The target is a ChrR-like cupin domain-containing protein from Pseudomonadaceae.

Target sequence: MSTERAASSALQGRKTIAAKDAHWQPMHVADIKLDGVTMHLLVEADDRWRSYWMKMEAGSRSIMHRHSATEMLIVVEGSVTDCDGAVFRAADVVVYSVGSTHVLSSPRGCTLLVVESCASTLA

Starting binder sequence: MKTDQRFDKETGTGYLDFYDSDTGELRISVSIHMPDGFDDMTLTLKYGDDMTDDEIAAAILIFIAAALAALLAARLN

Predicted starting complex, target first:
Amino acid sequence: MSTERAASSALQGRKTIAAKDAHWQPMHVADIKLDGVTMHLLVEADDRWRSYWMKMEAGSRSIMHRHSATEMLIVVEGSVTDCDGAVFRAADVVVYSVGSTHVLSSPRGCTLLVVESCASTLA
Amino acid sequence: MKTDQRFDKETGTGYLDFYDSDTGELRISVSIHMPDGFDDMTLTLKYGDDMTDDEIAAAILIFIAAALAALLAARLN
Repeated sequence: MSTERAASSALQGRKTIAAKDAHWQPMHVADIKLDGVTMHLLVEADDRWRSYWMKMEAGSRSIMHRHSATEMLIVVEGSVTDCDGAVFRAADVVVYSVGSTHVLSSPRGCTLLVVESCASTLA
Repeated sequence: MKTDQRFDKETGTGYLDFYDSDTGELRISVSIHMPDGFDDMTLTLKYGDDMTDDEIAAAILIFIAAALAALLAARLN
């Protein structure tokens, strides 16, 4: 009774990324290194979109630059606190609109999935 | 596009499949395997070989976010 098996066998393209194979690099925002914050690029489509894992060590703080309206965070593990005191935990999805400027902190550490579009303007 | 999602509790794997609304053909399949948390996460994308790089990248950005959110929600319940 598994009819979807035949349809999935038609997909020949495959991309696999394992967290254990991640190439964690220090995260920079506007040439500013974020202490205790690393990232691993997952996908980049020219200058339009990118997605990456972002890891914040306990006690770390980050600066999030404004891009177009497609900046989205998903909390994978741990929690992150926004500068207005809001706390986001695993499975929470946060979307930031154009023109917003936010400072994130993670007292206990976290891992996030970030999806952002690259606009031609910088904050 | 029409979506179907599934979570395999035994393997800790979430699946999100995307179908062409007009033809019903599978276009993209995303699976996220996270049995013991992030350090053991594996992300797999399958896609049609007729998709352009731009189409694949856009689909990946949107679909990975949706699949991960669904997977995390399923694990918490």

All structures and binding effects here are model predictions, and experiments might show something different.

## Variant 1: position 60

What happens when p.Ile60Phe puts an aromatic ring on the binder's helix?

Result: The calculation favors it. Ile60 touches only the target's Val43, whereas Phe60 also reaches Lys15, Ile17 and Leu42. The ring probably covers more of this largely nonpolar patch. Elsewhere, binder Thr44 gains a hydrogen bond to target Thr16, while binder Tyr47 and Leu61 lose their links to target Gln12 and Val115, respectively. Phe60 enters the parent sequence, the best design so far.

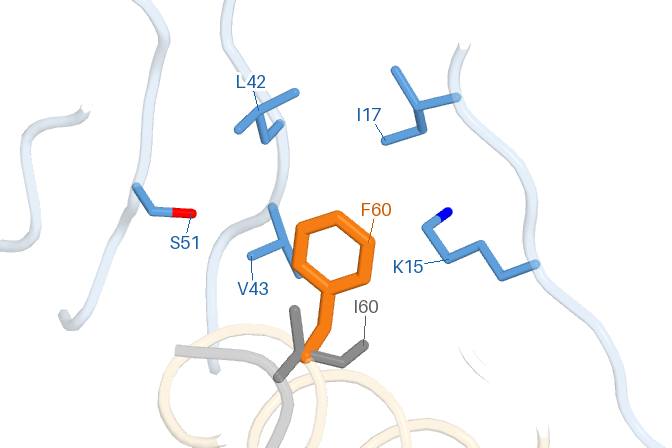
p.Ile60Phe near target Lys15, Ile17, Leu42 and Val43, with the old side chain gray, the new one orange and target residues blue. In every panel, a dashed line is a polar contact in that particular model; some don't hold up in repeat predictions, and the text doesn't count them.

## Variant 2: position 61

Does the next helix position distinguish between isomers, as in p.Leu61Ile?

Result: Isoleucine is favored and is kept. Both residues contact target Val43, Trp49 and Arg50, but Ile61 trades Ser51 for Val115. Binder Tyr47 also recovers its backbone hydrogen bond to target Gln12. With size and hydrophobicity nearly unchanged, shape is the likely explanation.

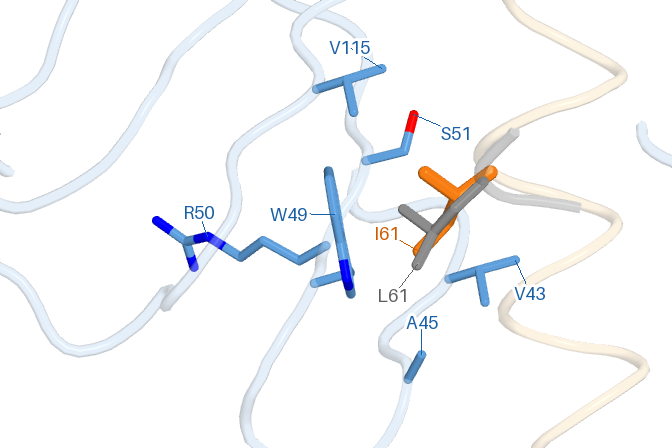
p.Leu61Ile beside target Val43, Trp49, Arg50, Ser51 and Val115.

## Variant 3: position 57

How does the helix take a polar side chain, with p.Ala57Asn?

Result: The calculation is essentially indifferent, so Ala57 stays. Asn57 keeps alanine's contact with target Ala45, adds Val43 and forms a hydrogen bond to the backbone of Glu44. The cost of taking an amide out of water may cancel what these contacts earn.

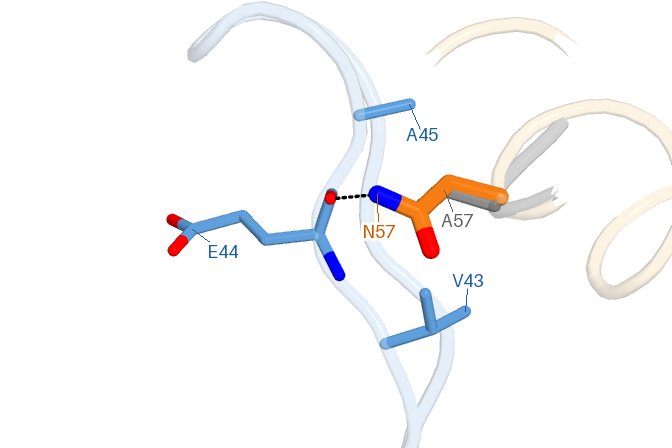
p.Ala57Asn beside target Val43, Glu44 and Ala45.

## Variant 4: position 45

What does p.Leu45Val do in the binder's fourth strand, which pairs with a target strand?

Result: This mutation is disfavored, and Leu45 remains. The backbone hydrogen bond to target Lys15 survives, and binder Leu26 gains contact with target Ser8. However, binder Tyr47 loses its bond to target Gln12, and binder Phe60 loses target Leu42. The smaller side chain may support its neighbors less well.

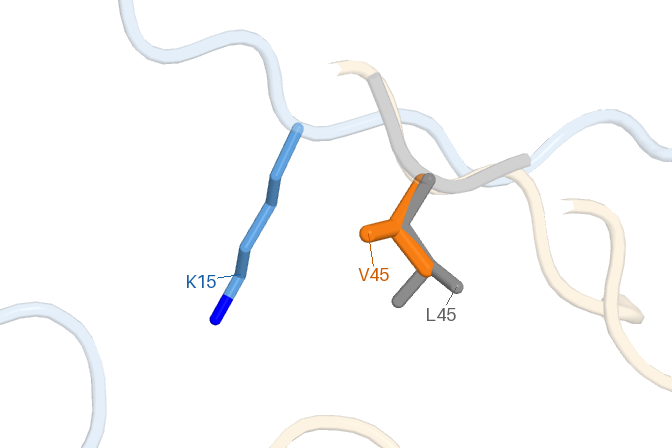
p.Leu45Val beside target Lys15.

## Variant 5: position 46

What follows from reversing a charge on that strand with p.Lys46Asp?

Result: The prediction hardly moves, and the parent sequence keeps Lys46. Asp46 retains the contact with target Leu11 and adds a salt bridge to Arg14. Opposite charges attract, but competition from water may leave little net gain.

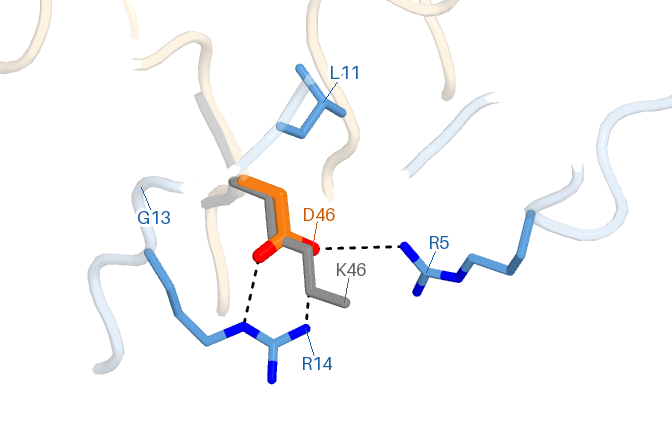
p.Lys46Asp near target Arg5, Leu11, Gly13 and Arg14.

## Variant 6: position 68

Further along the helix, what is the effect of shortening a side chain with p.Leu68Val?

Result: Valine is disfavored by the calculation and is dropped. Either residue touches target Leu113, while binder Leu76 shifts from target Ala91 to Ala90, so the contacts explain little. Valine may fill the space less completely, and it generally suits helices less well than leucine.

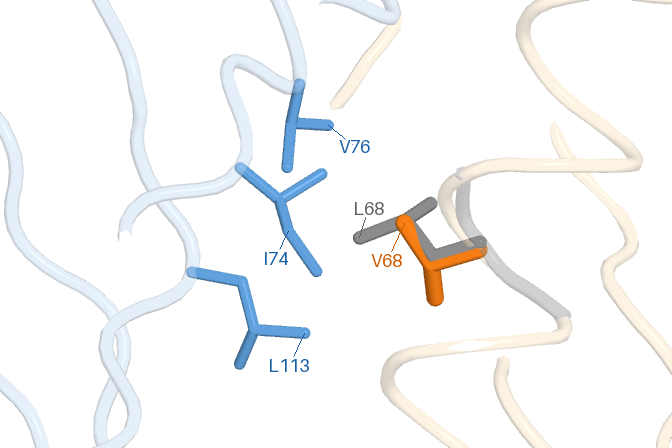
p.Leu68Val near target Ile74, Val76 and Leu113.

## Variant 7: position 43

How does an unbranched side chain fare on the pairing strand, with p.Leu43Met?

Result: The calculation favors methionine, which joins the parent sequence. Met43 preserves leucine's backbone hydrogen bond to target Ile17 and its contact with Trp53, and also reaches Leu42. A longer, flexible chain plausibly settles better among these hydrophobic groups.

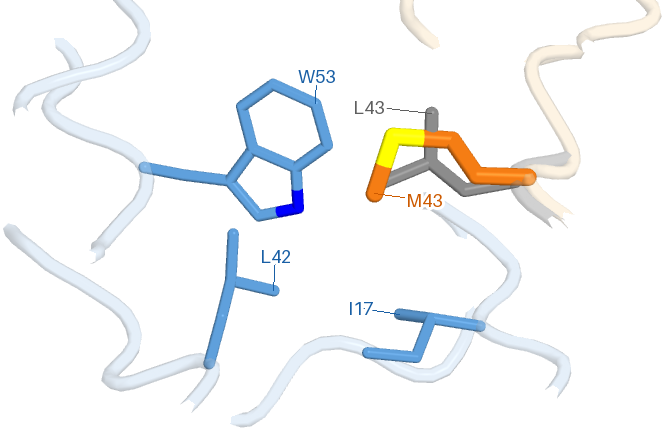
p.Leu43Met beside target Ile17, Leu42 and Trp53.

## Variant 8: positions 38 and 60

What if a loop residue shrinks while a helix residue grows, in p.Phe38Val + p.Phe60Trp?

Result: The pair is strongly disfavored, and both phenylalanines stay. Val38 contacts target Trp53, Val76, Glu77 and Thr111, but lacks the ring's reach to Ala19 and Trp24 and the backbone hydrogen bond to Glu77. Trp60 retains target Lys15, Ile17 and Val43 but loses Leu42, and the neighboring Ile61 loses target Val43 and Arg50. An underfilled site at 38 or crowding at 60 could be responsible; this variant cannot separate them.

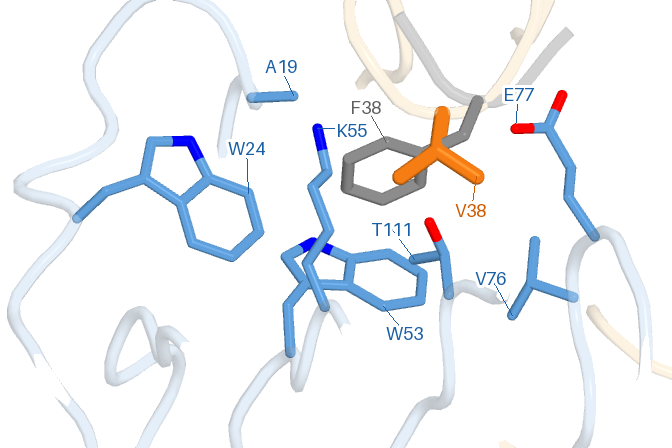
p.Phe38Val among target Ala19, Trp24, Trp53, Lys55, Val76, Glu77 and Thr111.

## Variant 9: position 46

With Met43 now in the parent sequence, how does p.Lys46Asp fare?

Result: Again it is neither favored nor disfavored, and it is set aside. Asp46 still touches target Leu11 and pairs with Arg14, while binder Asp39 loses its salt bridge to target Lys55. In neither background does the new ion pair bring a net predicted benefit.

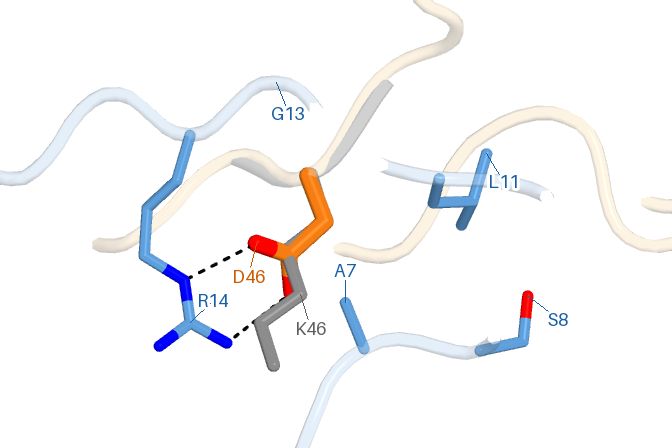
p.Lys46Asp near target Ala7, Ser8, Leu11, Gly13 and Arg14.

## Variant 10: position 39

Does the length of an acidic loop residue matter, as in p.Asp39Glu?

Result: The calculation has no real preference, so Asp39 is retained. Both acids form a salt bridge with target Lys55, whose flexible side chain can presumably accommodate either length.

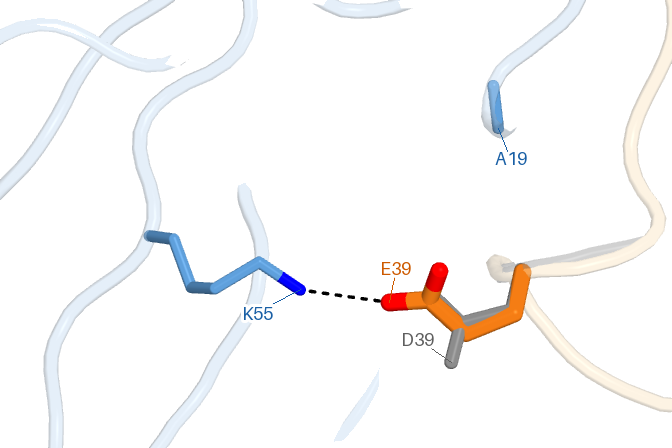
p.Asp39Glu near target Ala19 and Lys55.

## Variant 11: positions 46 and 72

What comes of combining an acid on the strand with a ring on the helix, in p.Lys46Glu + p.Leu72Phe?

Result: This variant is heavily disfavored, and neither mutation is kept. Glu46 stays against target Leu11 and gains a salt bridge to Arg5. Phe72, like leucine, touches target Val76 and Ala91. Yet along the helix, Ala57, Phe60 and Leu76 lose target Ala45, Leu42 and Ala91, respectively. The bulkier ring may displace the helix, especially as aspartate was tolerated at 46, but neither mutation is tested alone.

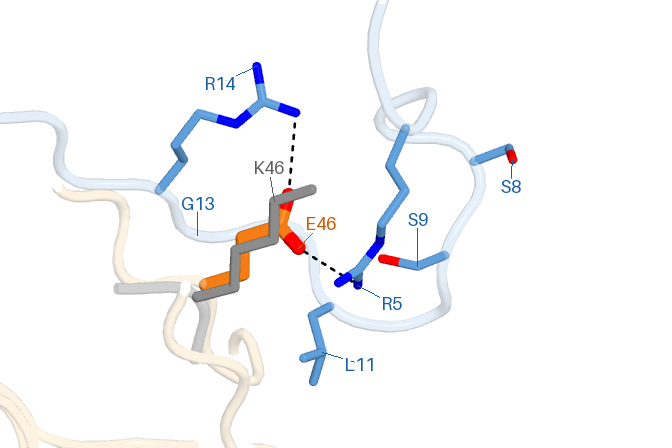
p.Lys46Glu near target Arg5, Ser8, Ser9, Leu11, Gly13 and Arg14.

## Variant 12: positions 43 and 57

How do an amide on the strand and a glycine in the helix perform, in p.Met43Asn + p.Ala57Gly?

Result: The calculation disfavors them by a wide margin, leaving the parent sequence unchanged. Asn43 keeps the backbone hydrogen bond to target Ile17 but gives up Leu42 and Trp53. Gly57 loses target Ala45 and only grazes Val43. Both changes remove nonpolar surface, and glycine tends to destabilize helices, so either could contribute.

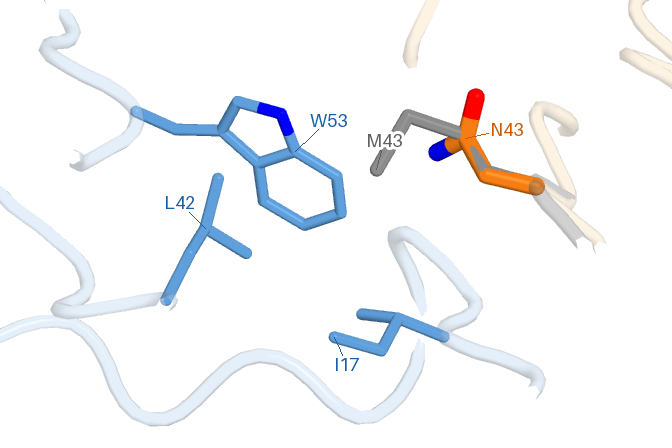
p.Met43Asn near target Ile17, Leu42 and Trp53.

## Variant 13: positions 65 and 76

What happens when the helix receives a proline and, near its end, a glutamine, in p.Ala65Pro + p.Leu76Gln?

Result: The combination is favored, and both mutations pass into the parent sequence. Ala65 only brushes target Met72, Ile74 and Leu113, whereas Pro65 sits against Met72, Leu113 and Val115. Gln76 keeps leucine's contact with target Ala91. Elsewhere, binder Met34 gains target Val76 and binder Leu68 gains target Ile74, while Ile61 trades target Val115 for Ser51 and the Asp39 salt bridge is lost. Proline usually disrupts helices, but here its ring may fill a hydrophobic gap. The credit nevertheless belongs to the pair.

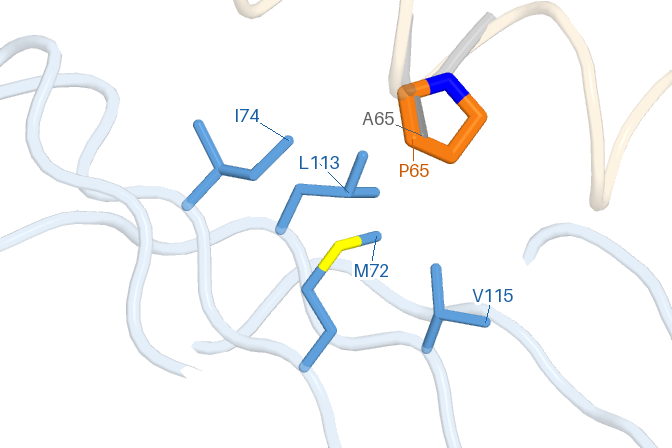
p.Ala65Pro among target Met72, Ile74, Leu113 and Val115.

## Variant 14: position 45

Back on the pairing strand, what does the isomer swap p.Leu45Ile do?

Result: It is a draw in the calculation, and Leu45 stays. Ile45 keeps the backbone hydrogen bond to target Lys15 and also rests against that residue, while binder Lys46 gains a hydrogen bond to target Ser8. Isoleucine branches like valine but is as large as leucine, suggesting that valine's drawback was its size.

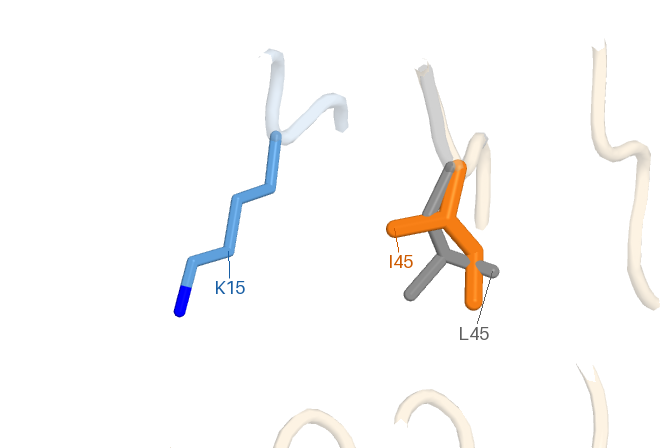
p.Leu45Ile beside target Lys15.

## Variant 15: position 5

Does p.Gln5Thr, in the binder's first strand, make a difference?

Result: The calculation rates the two about equally, and Gln5 remains. Neither residue makes lasting contact with the target, which probably explains the tie.

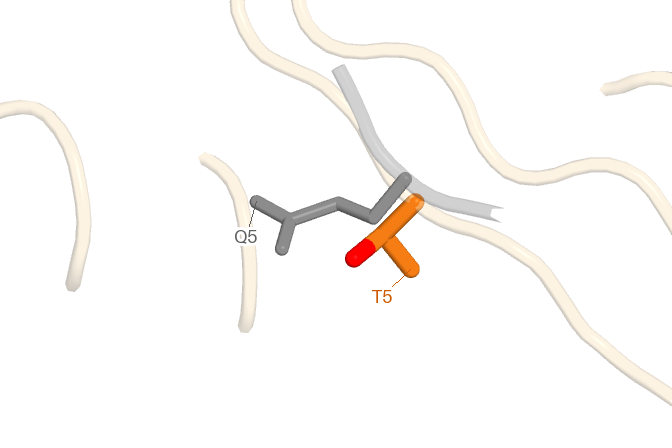
p.Gln5Thr, with no target residue close enough to be drawn.

## Variant 16: position 56

What about trimming a helix side chain with p.Ile56Val?

Result: No clear preference emerges, so Ile56 is retained. Neither side chain steadily touches the target. Binder Met34 loses its contact with target Val76, apparently at little cost.

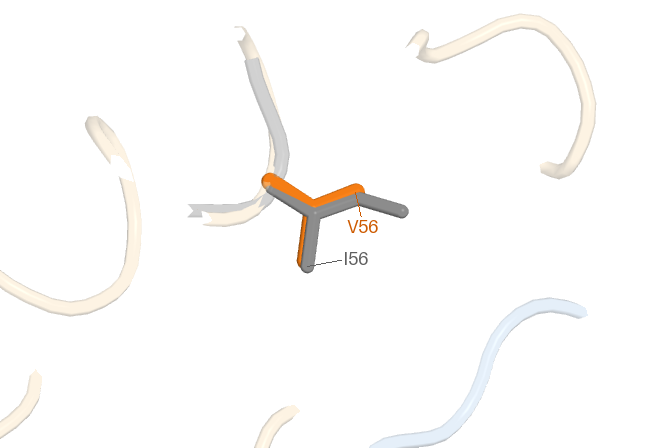
p.Ile56Val, with no target residue close enough to be drawn.

## What the predictions favor

The best design overall carries p.Leu43Met + p.Ile60Phe + p.Leu61Ile + p.Ala65Pro + p.Leu76Gln. The calculation favors it strongly over the starting binder and models its interface with confidence.

Final binder sequence: MKTDQRFDKETGTGYLDFYDSDTGELRISVSIHMPDGFDDMTMTLKYGDDMTDDEIAAAFIIFIPAALAALLAARQN

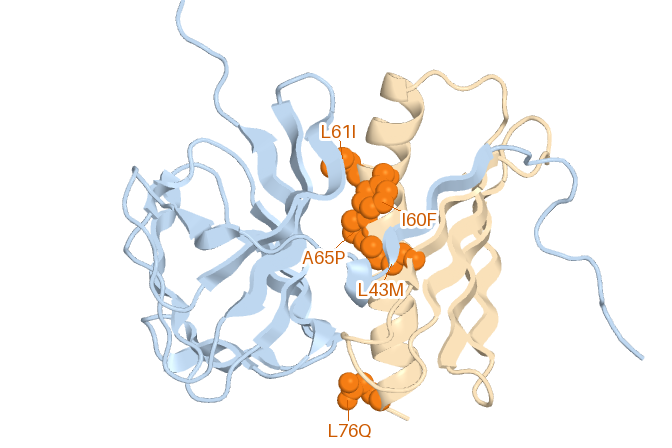
The whole final complex, with the target pale blue, the binder pale orange and the side chains that differ from the start as orange spheres.

The predictions favor a binder that pairs its backbone with the target's edge and covers the adjoining hydrophobic surface. Binder Met41, Met43, Leu45 and Tyr47 supply the backbone hydrogen bonds, to target Ala19, Ile17, Lys15, Gly13 and Gln12. Position 43 does best with flexible, nonpolar methionine against target Trp53, and position 45 needs the bulk of leucine or isoleucine. In the preceding loop, Phe38 spans a broad site that includes target Trp24 and Trp53.

On the helix, the preferred residues are phenylalanine at 60, over target Ile17, Leu42 and Val43; isoleucine at 61, against target Val43 and Trp49; and leucine at 68, against target Ile74 and Leu113. Pro65, facing target Met72, Leu113 and Val115, is favored together with Gln76. Positions 5, 39 and 56 tolerate conservative changes.

The predictions argue against shrinking 45 or 68 to valine. They also disfavor Val38 with Trp60, Glu46 with Phe72, and Asn43 with Gly57, though only as pairs. An added salt bridge at 46 or hydrogen bond at 57 brings no clear gain, so the fit of nonpolar side chains appears to matter most for predicted binding to this target.